# Reading a minibinder interface on a bacterial VOC domain protein

A phenylalanine on one strand of the target, a bacterial VOC domain-containing protein, lies where helices 1 and 3 of a 63-residue minibinder both reach the surface. All structures and binding changes here are computed, not measured in a laboratory.

Target sequence: MIKVQAMFPMMVTPKLQIIKDYYHTVFGFTAVFYQEDFYLHLVQPSSGVQLGFLHPNHPSQPDFLHPKMEQDGYVISLEVDDARAAYTYAQAQELDIVMHYKEEQWGQRHFILQDPAGFKIDVVEHFQV

Starting binder: GNPGPLHSDAELVRMQQAMAEIYELVKKGEVKTMADAEAVRDQYDLSPPGKQVVKNVASFFLQ

Modelled complex:
């Protein structure tokens, strides 16, 4: 059995600087490592949530991490305590909302953003049905 | 209670410094294994979650 001790997603995109600024402004992530032609590592300080972004074609990485990642067919769910307030903020900041706020029968209030690299972010509040 | 953030501003700075030092040492060939990187990291005053973040990032330097 392989014992897993940590996890974070990593996406391949050339748009590291724009991503760094977006996730800082929108979600309060801090870049704890950033080299614009290599790698960006983000930590959200209150929660400890981590995201990684790798520049395509970096020679230190295996060939299957050289291609730019497809933006469709993948979503990151970021859990929040107040999806309505987050949605109001997203509208006021004119963020790229690709699915408007809705409440689901299964106990989620959420909307979906598209980030500057085209990745989808599901901003989700859970409630008890 | 309501504890503060998982990482203080001061700890975030120490994490940035640790990663920057490890990265330079890897480029120089002076850090070659994860054990080497962790020895450098452990010179910094980091919480257990902060140590894990530095380890996560250092793994990309050593590939």
């Amino acid at each position: 059995m392989i014992k897993v001790q940590a996890m974070f997603p990593m996406m391949v995109t050339p748009k590291l600087q724009i991503i760094k600024d977006y996730y800082h402004t929108v979600f309060g992530f801090t870049a704890v490592f950033y080299q614009e032609d290599f790698y960006l590592h983000l930590v959200q300080p209150s929660s400890g949530v981590q995201l990684g972004f790798l520049h395509p074609n970096h020679p230190s990485q295996p060939d299957f991490l050289h291609p730019k990642m497809e933006q469709d067919g993948y979503v990151i769910s970021l859990e929040v305590d107040d999806a309505r307030a987050a949605y109001t903020y997203a509208q006021a900041q004119e963020l790229d909302i690709v699915m408007h706020y809705k409440e689901e029968q299964w106990g989620q209030r959420h909307f979906i953003l598209q980030d500057p690299a085209g990745f989808k972010i599901d901003v989700v509040e859970h409630f008890q049905v | 209670g309501n504890p503060g953030p998982l990482h203080s501003d001061a700890e975030l700075v120490r994490m940035q410094q640790a990663m920057a030092e490890i990265y330079e040492l890897v480029k120089k060939g002076e850090v070659k294994t994860m054990a080497d990187a962790e020895a450098v990291r452990d010179q910094y005053d980091l919480s257990p979650p902060g140590k894990q973040v530095v380890k996560n990032v250092a793994s990309f330097f050593l590939q």

That residue is target Phe33. Nearby, the binder's N-terminal loop runs along target Pro45 and Ser46. Each binder mutant is compared with the parent, the best design so far, and its mutations carry forward only if it ranks higher.

## Helix 1 and the N-terminal loop

What does Y23F, in helix 1, do to target engagement?

Prediction: Probably no change, so the parent stays. Binder Tyr23 rests against target Phe33, Gln35 and Phe38, and phenylalanine keeps the same neighbours. The hydroxyl appears dispensable.

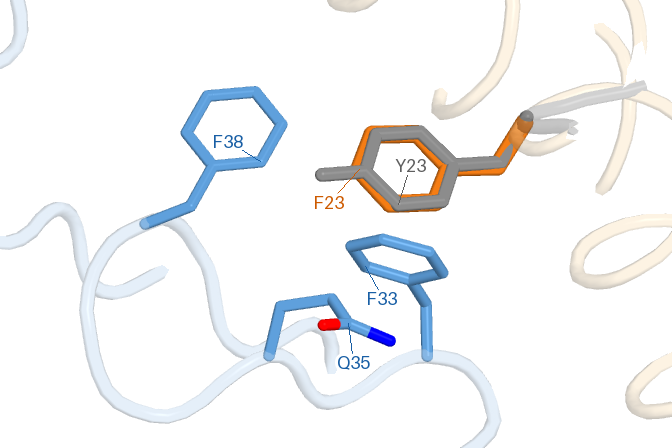
Y23F, with the old side chain gray, the new one orange, and target Phe33, Gln35 and Phe38 blue. Throughout, dashed lines are the polar contacts of just the one model drawn; only those that persist from model to model count as bonds in the text.

Are P5D in the loop and Q16R in helix 1, together, harmful or helpful to the complex?

Prediction: Helpful, and this mutant becomes the parent. Binder Asp5 touches target Pro45 as well as Ser46, which proline already met. Binder Arg16 keeps glutamine's contact with target Val32 and its hydrogen bond to the Ala31 backbone, and the longer side chain adds a bond to Thr30. The backbone of binder Phe60 also gains a bond to target Gln61. Neither mutation can be credited alone.

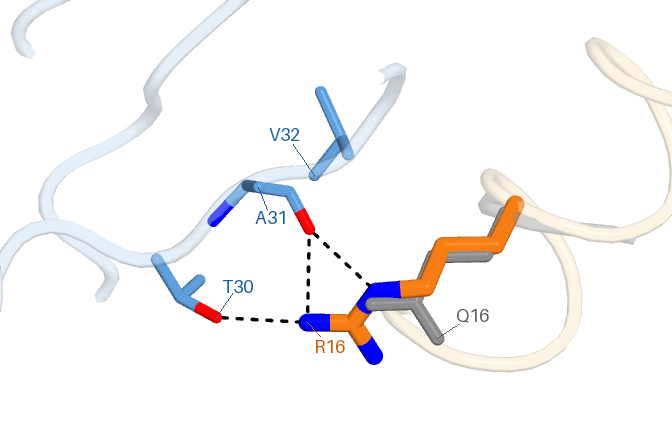
Q16R beside target Thr30, Ala31 and Val32.

If we make Y23E, do we lose affinity?

Prediction: No, modelled affinity is kept, and the parent stays. Glutamate still touches target Phe33 and hydrogen-bonds to Gln35, but leaves Phe38. Binder Met19, Phe60 and Phe61 lose their links to target Phe33, Gln61 and Phe38, respectively. The new bond may offset these losses.

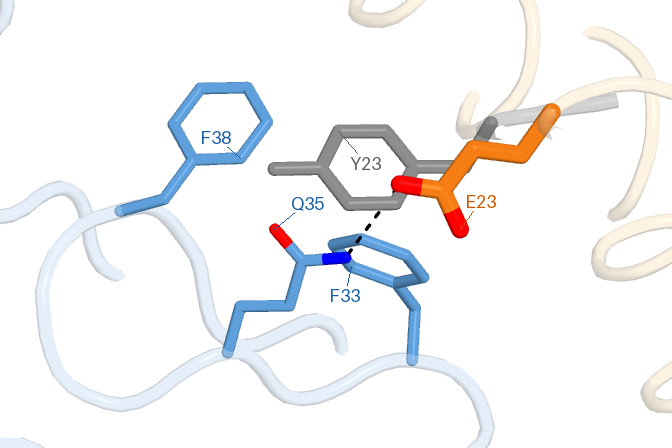
Y23E beside target Phe33, Gln35 and Phe38.

Predict the consequence of L6R in the loop, with L12V in helix 1, for target engagement.

Prediction: Probably weaker engagement, so both are dropped. Binder Arg6 retains leucine's backbone hydrogen bonds with target Pro45 and Ser46 and its contact with Ser47, and also reaches Gly48. Binder Val12 still meets target Thr30 and Pro45, while binder Asp5 slips off that proline. Valine may fill the space less well than leucine, but either mutation could be responsible.

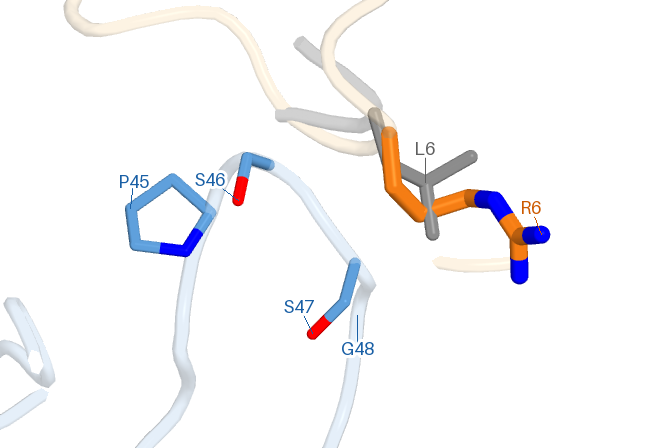
L6R beside target Pro45, Ser46, Ser47 and Gly48.

## Around the target's Val43 to Gln50 segment

Is V53E, in helix 3, harmful or helpful to the complex?

Prediction: Very harmful, and the parent stays. Binder Val53 sits against target Val43 and Gln50, whereas glutamate keeps only Gln50. The likely cost is trading a nonpolar contact for a charge in a spot poorly suited to it.

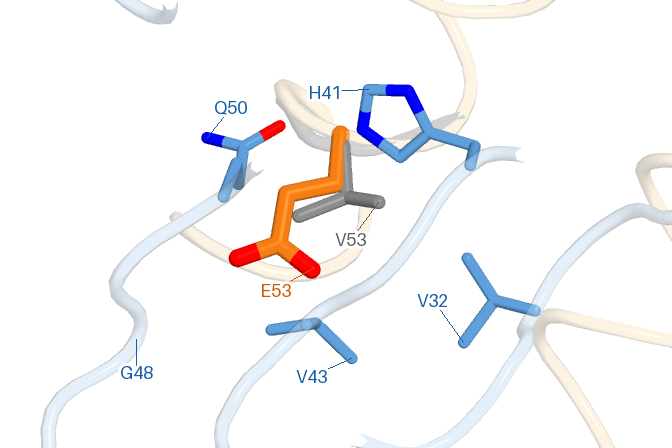
V53E among target Val32, His41, Val43, Gly48 and Gln50.

If we make D5M in the loop, do we lose affinity?

Prediction: Yes, computed affinity falls, and binder Asp5 stays. Both side chains touch target Pro45 and Ser46, so the contacts do not explain the loss.

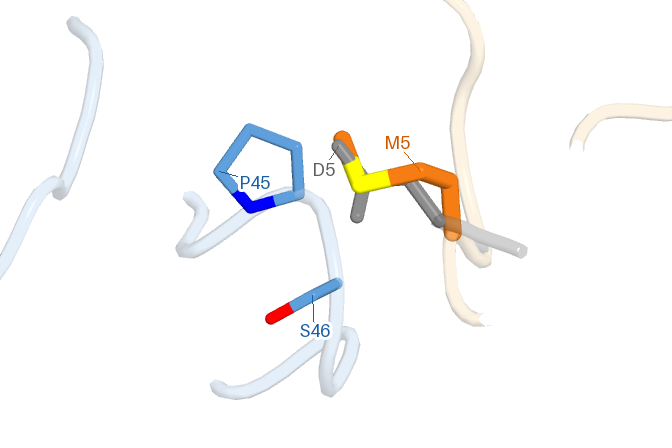
D5M beside target Pro45 and Ser46.

What does H7L, in the same loop, do to target engagement?

Prediction: Probably no change, and the parent stays. Leucine keeps histidine's backbone hydrogen bond with target Pro45 and lies against Val43 and Pro45. Meanwhile, binder Leu6 leaves target Ser47, and binder Phe60 loses its bond to target Gln61. A bond between backbones needs no particular side chain, which may explain the tolerance.

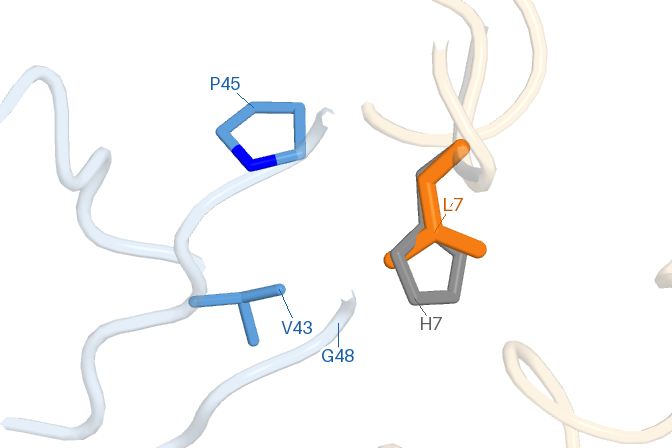
H7L beside target Val43, Pro45 and Gly48.

Is L12R, in helix 1, harmful or helpful to the complex?

Prediction: Harmful by a wide margin, so it is discarded. Binder Leu12 nestles against target Thr30 and Pro45. The arginine mutant cannot be placed reliably on the target, leaving its contacts unknown. A long, charged side chain plausibly fits badly in leucine's place.

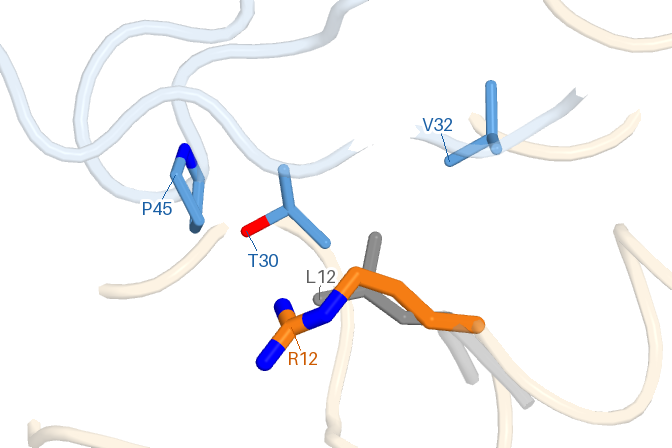
L12R with target Thr30, Val32 and Pro45.

If we make R16P and V53A together, do we lose affinity?

Prediction: Yes, affinity is expected to fall, and neither is kept. Binder Pro16 touches target Val32 but lacks arginine's hydrogen bonds to Thr30 and Ala31, and proline tends to disturb helices. Binder Ala53 loses target Val43 and only grazes Gln50. Either mutation, or both, could account for the decline.

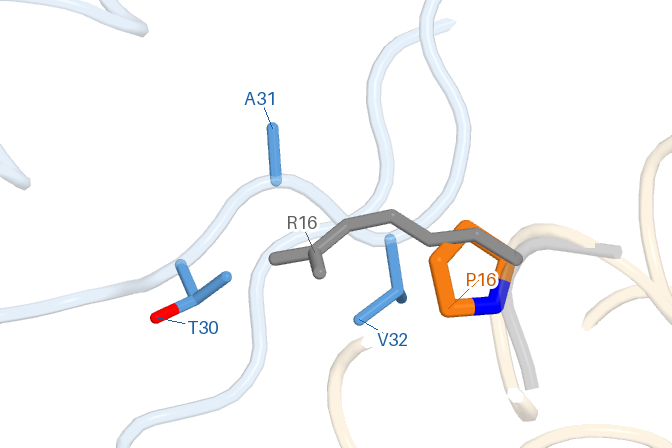
R16P beside target Thr30, Ala31 and Val32.

## The rim and the aromatic patch under helix 3

Predict the consequence of E11D, in helix 1, for target engagement.

Prediction: Probably no change, so binder Glu11 stays. Neither acid makes lasting contact with the target. Elsewhere, binder His7 gains target Val43 and binder Val53 loses target Gln50, with no evident net effect.

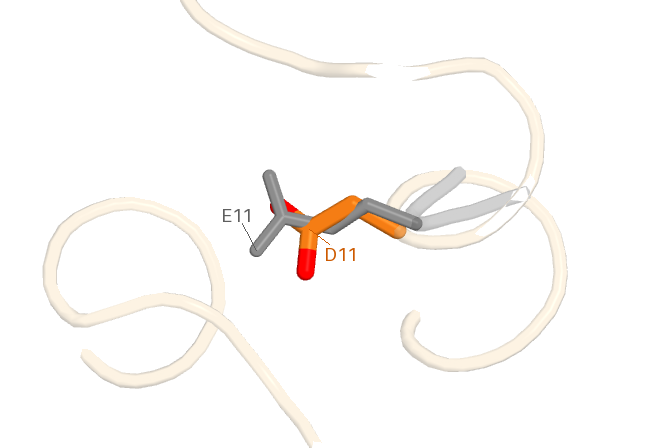
E11D, with no target residue near enough to be drawn.

Is Q63T, at the binder's C terminus, harmful or helpful to the complex?

Prediction: Neither; it is roughly neutral and is not carried forward. Glutamine leans on target Gln61, while threonine hydrogen-bonds to Gln61 and the Ser60 backbone. Such bonds may add little at a chain end, where water can compete for them.

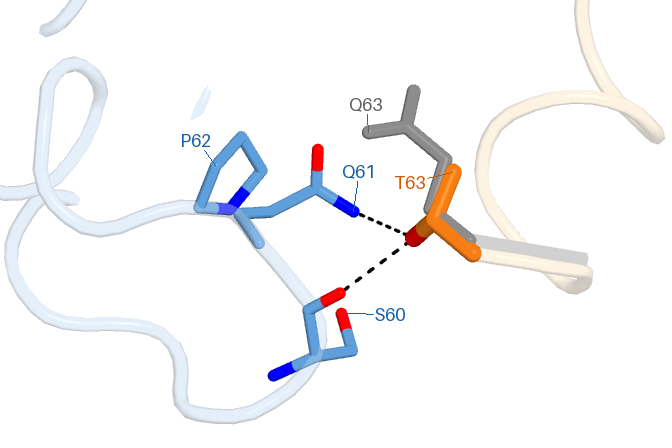
Q63T beside target Ser60, Gln61 and Pro62.

If we make V57M in helix 3, do we lose affinity?

Prediction: Yes, modelled affinity drops, and the parent stays. Binder Val57 contacts target Phe33 and His41, and methionine extends to Tyr39 too. Binder Phe60 now touches target Phe38 and Gln61 but loses Phe8 and its hydrogen bond to Gln61. The longer side chain may crowd its neighbour out of a better position.

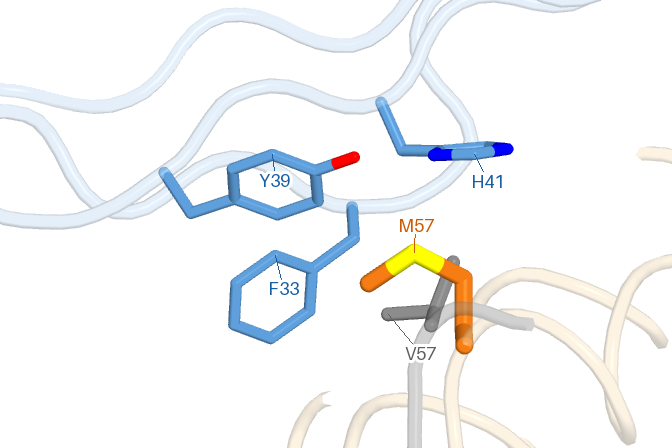
V57M beside target Phe33, Tyr39 and His41.

What does F60I, in helix 3, do to target engagement?

Prediction: Probably stronger engagement, and this mutant becomes the parent. Isoleucine preserves phenylalanine's contacts with target Phe8, Met10 and Tyr39 and its backbone hydrogen bond to Gln61, and adds Phe38. A compact, branched side chain seems to fit this largely aromatic patch better than another ring.

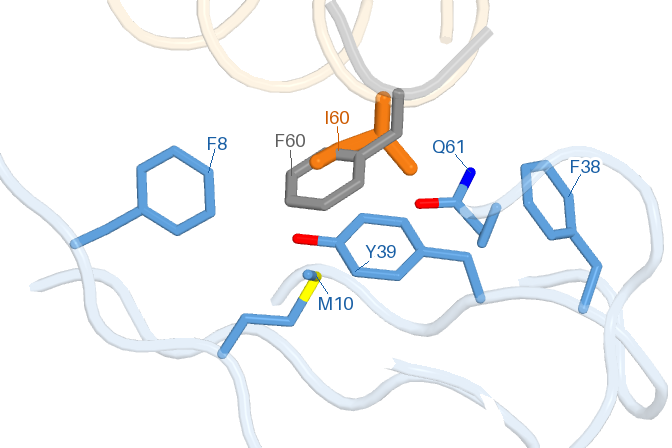
F60I among target Phe8, Met10, Phe38, Tyr39 and Gln61.

Are Y23F and I60W, together, harmful or helpful to the complex?

Prediction: Harmful, so both are dropped. Binder Phe23 keeps tyrosine's partners. Binder Trp60 gains contact with target Gln61 and Leu65 and a hydrogen bond to Tyr39, but loses Phe38. Because Y23F alone is neutral in an earlier parent, the bulky tryptophan is the likelier cause.

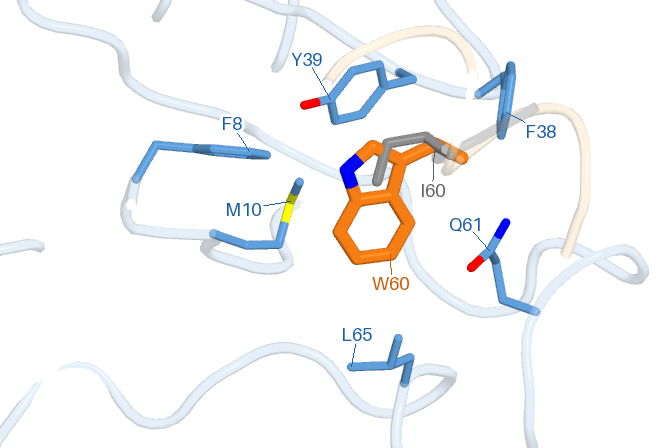
I60W among target Phe8, Met10, Phe38, Tyr39, Gln61 and Leu65.

## The target strand from Thr30 to Phe33

If we make M19A in helix 1, do we lose affinity?

Prediction: No, we are expected to gain it, and this mutant becomes the parent. Binder Met19 lies across target Val32 and Phe33, while alanine touches only Phe33. The contacts do not explain the gain, though a small, helix-favoring residue may let the helix settle more comfortably.

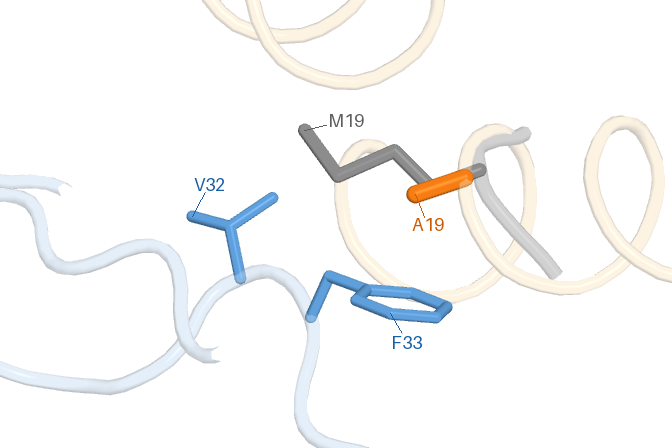
M19A beside target Val32 and Phe33.

Predict the consequence of D5H with R16F for target engagement.

Prediction: Probably weaker engagement, and the parent stays. Binder His5 keeps aspartate's contacts with target Pro45 and Ser46. Binder Phe16 meets target Val32 and Phe33 but cannot make arginine's hydrogen bonds to Thr30 and Ala31. Binder Leu6 also loses its backbone bond with target Ser46. The missing bonds are a plausible cause, although the mutations' separate effects are unknown.

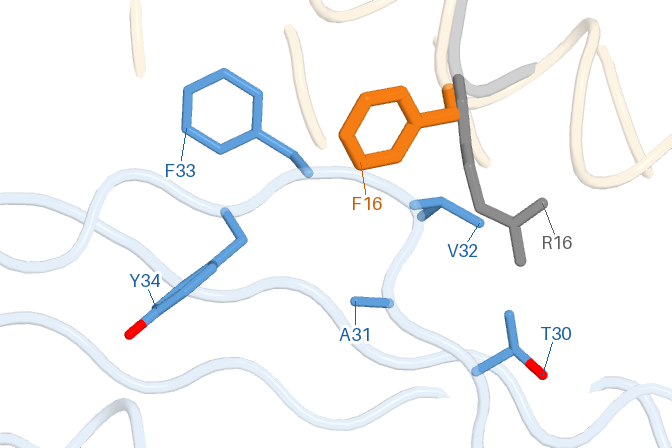
R16F beside target Thr30, Ala31, Val32, Phe33 and Tyr34.

## The whole interface

The best design in the series carries P5D, Q16R, M19A and F60I. It ranks far above the start, and its interface is predicted with confidence.

Final binder: GNPGDLHSDAELVRMRQAAAEIYELVKKGEVKTMADAEAVRDQYDLSPPGKQVVKNVASIFLQ

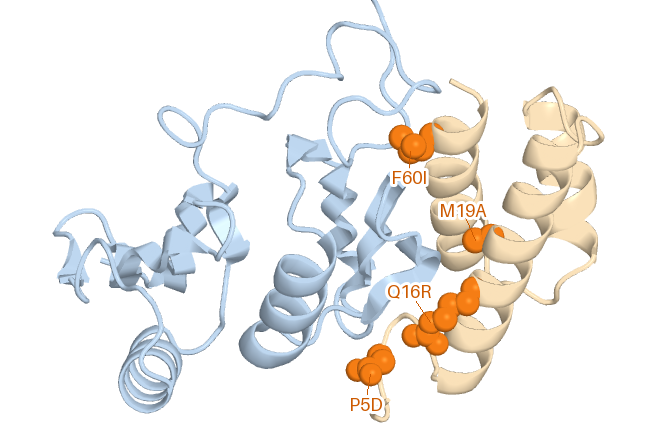
The final complex, with the target pale blue, the binder pale orange, and side chains that differ from the start as orange spheres.

On binder helix 3, the predictions favor medium-sized, branched nonpolar side chains. In the final complex, Val53 meets target Val32 and Gln50, Val57 meets target Phe33 and His41, and Ile60 meets target Phe8, Met10, Phe38 and Tyr39. Binder Asn56 and Phe61 also sit in the interface, but no mutant tests them.

On binder helix 1, they favor leucine at 12, a small residue at 19, and a hydrogen-bond donor such as arginine at 16, reaching target Thr30 and Ala31. In the binder's loop, they favor aspartate at 5 and backbone pairing with target Pro45 and Ser46. Binder positions 7, 11, 23 and 63 tolerate the substitutions tried.

The predictions weigh most heavily against charge in place of binder Leu12 or Val53, as in L12R and V53E, and also disfavor methionine at 5 or 57. On the less certain evidence of paired mutations, they argue against tryptophan at 60, proline or phenylalanine at 16, arginine at 6, and shorter side chains at 12 or 53.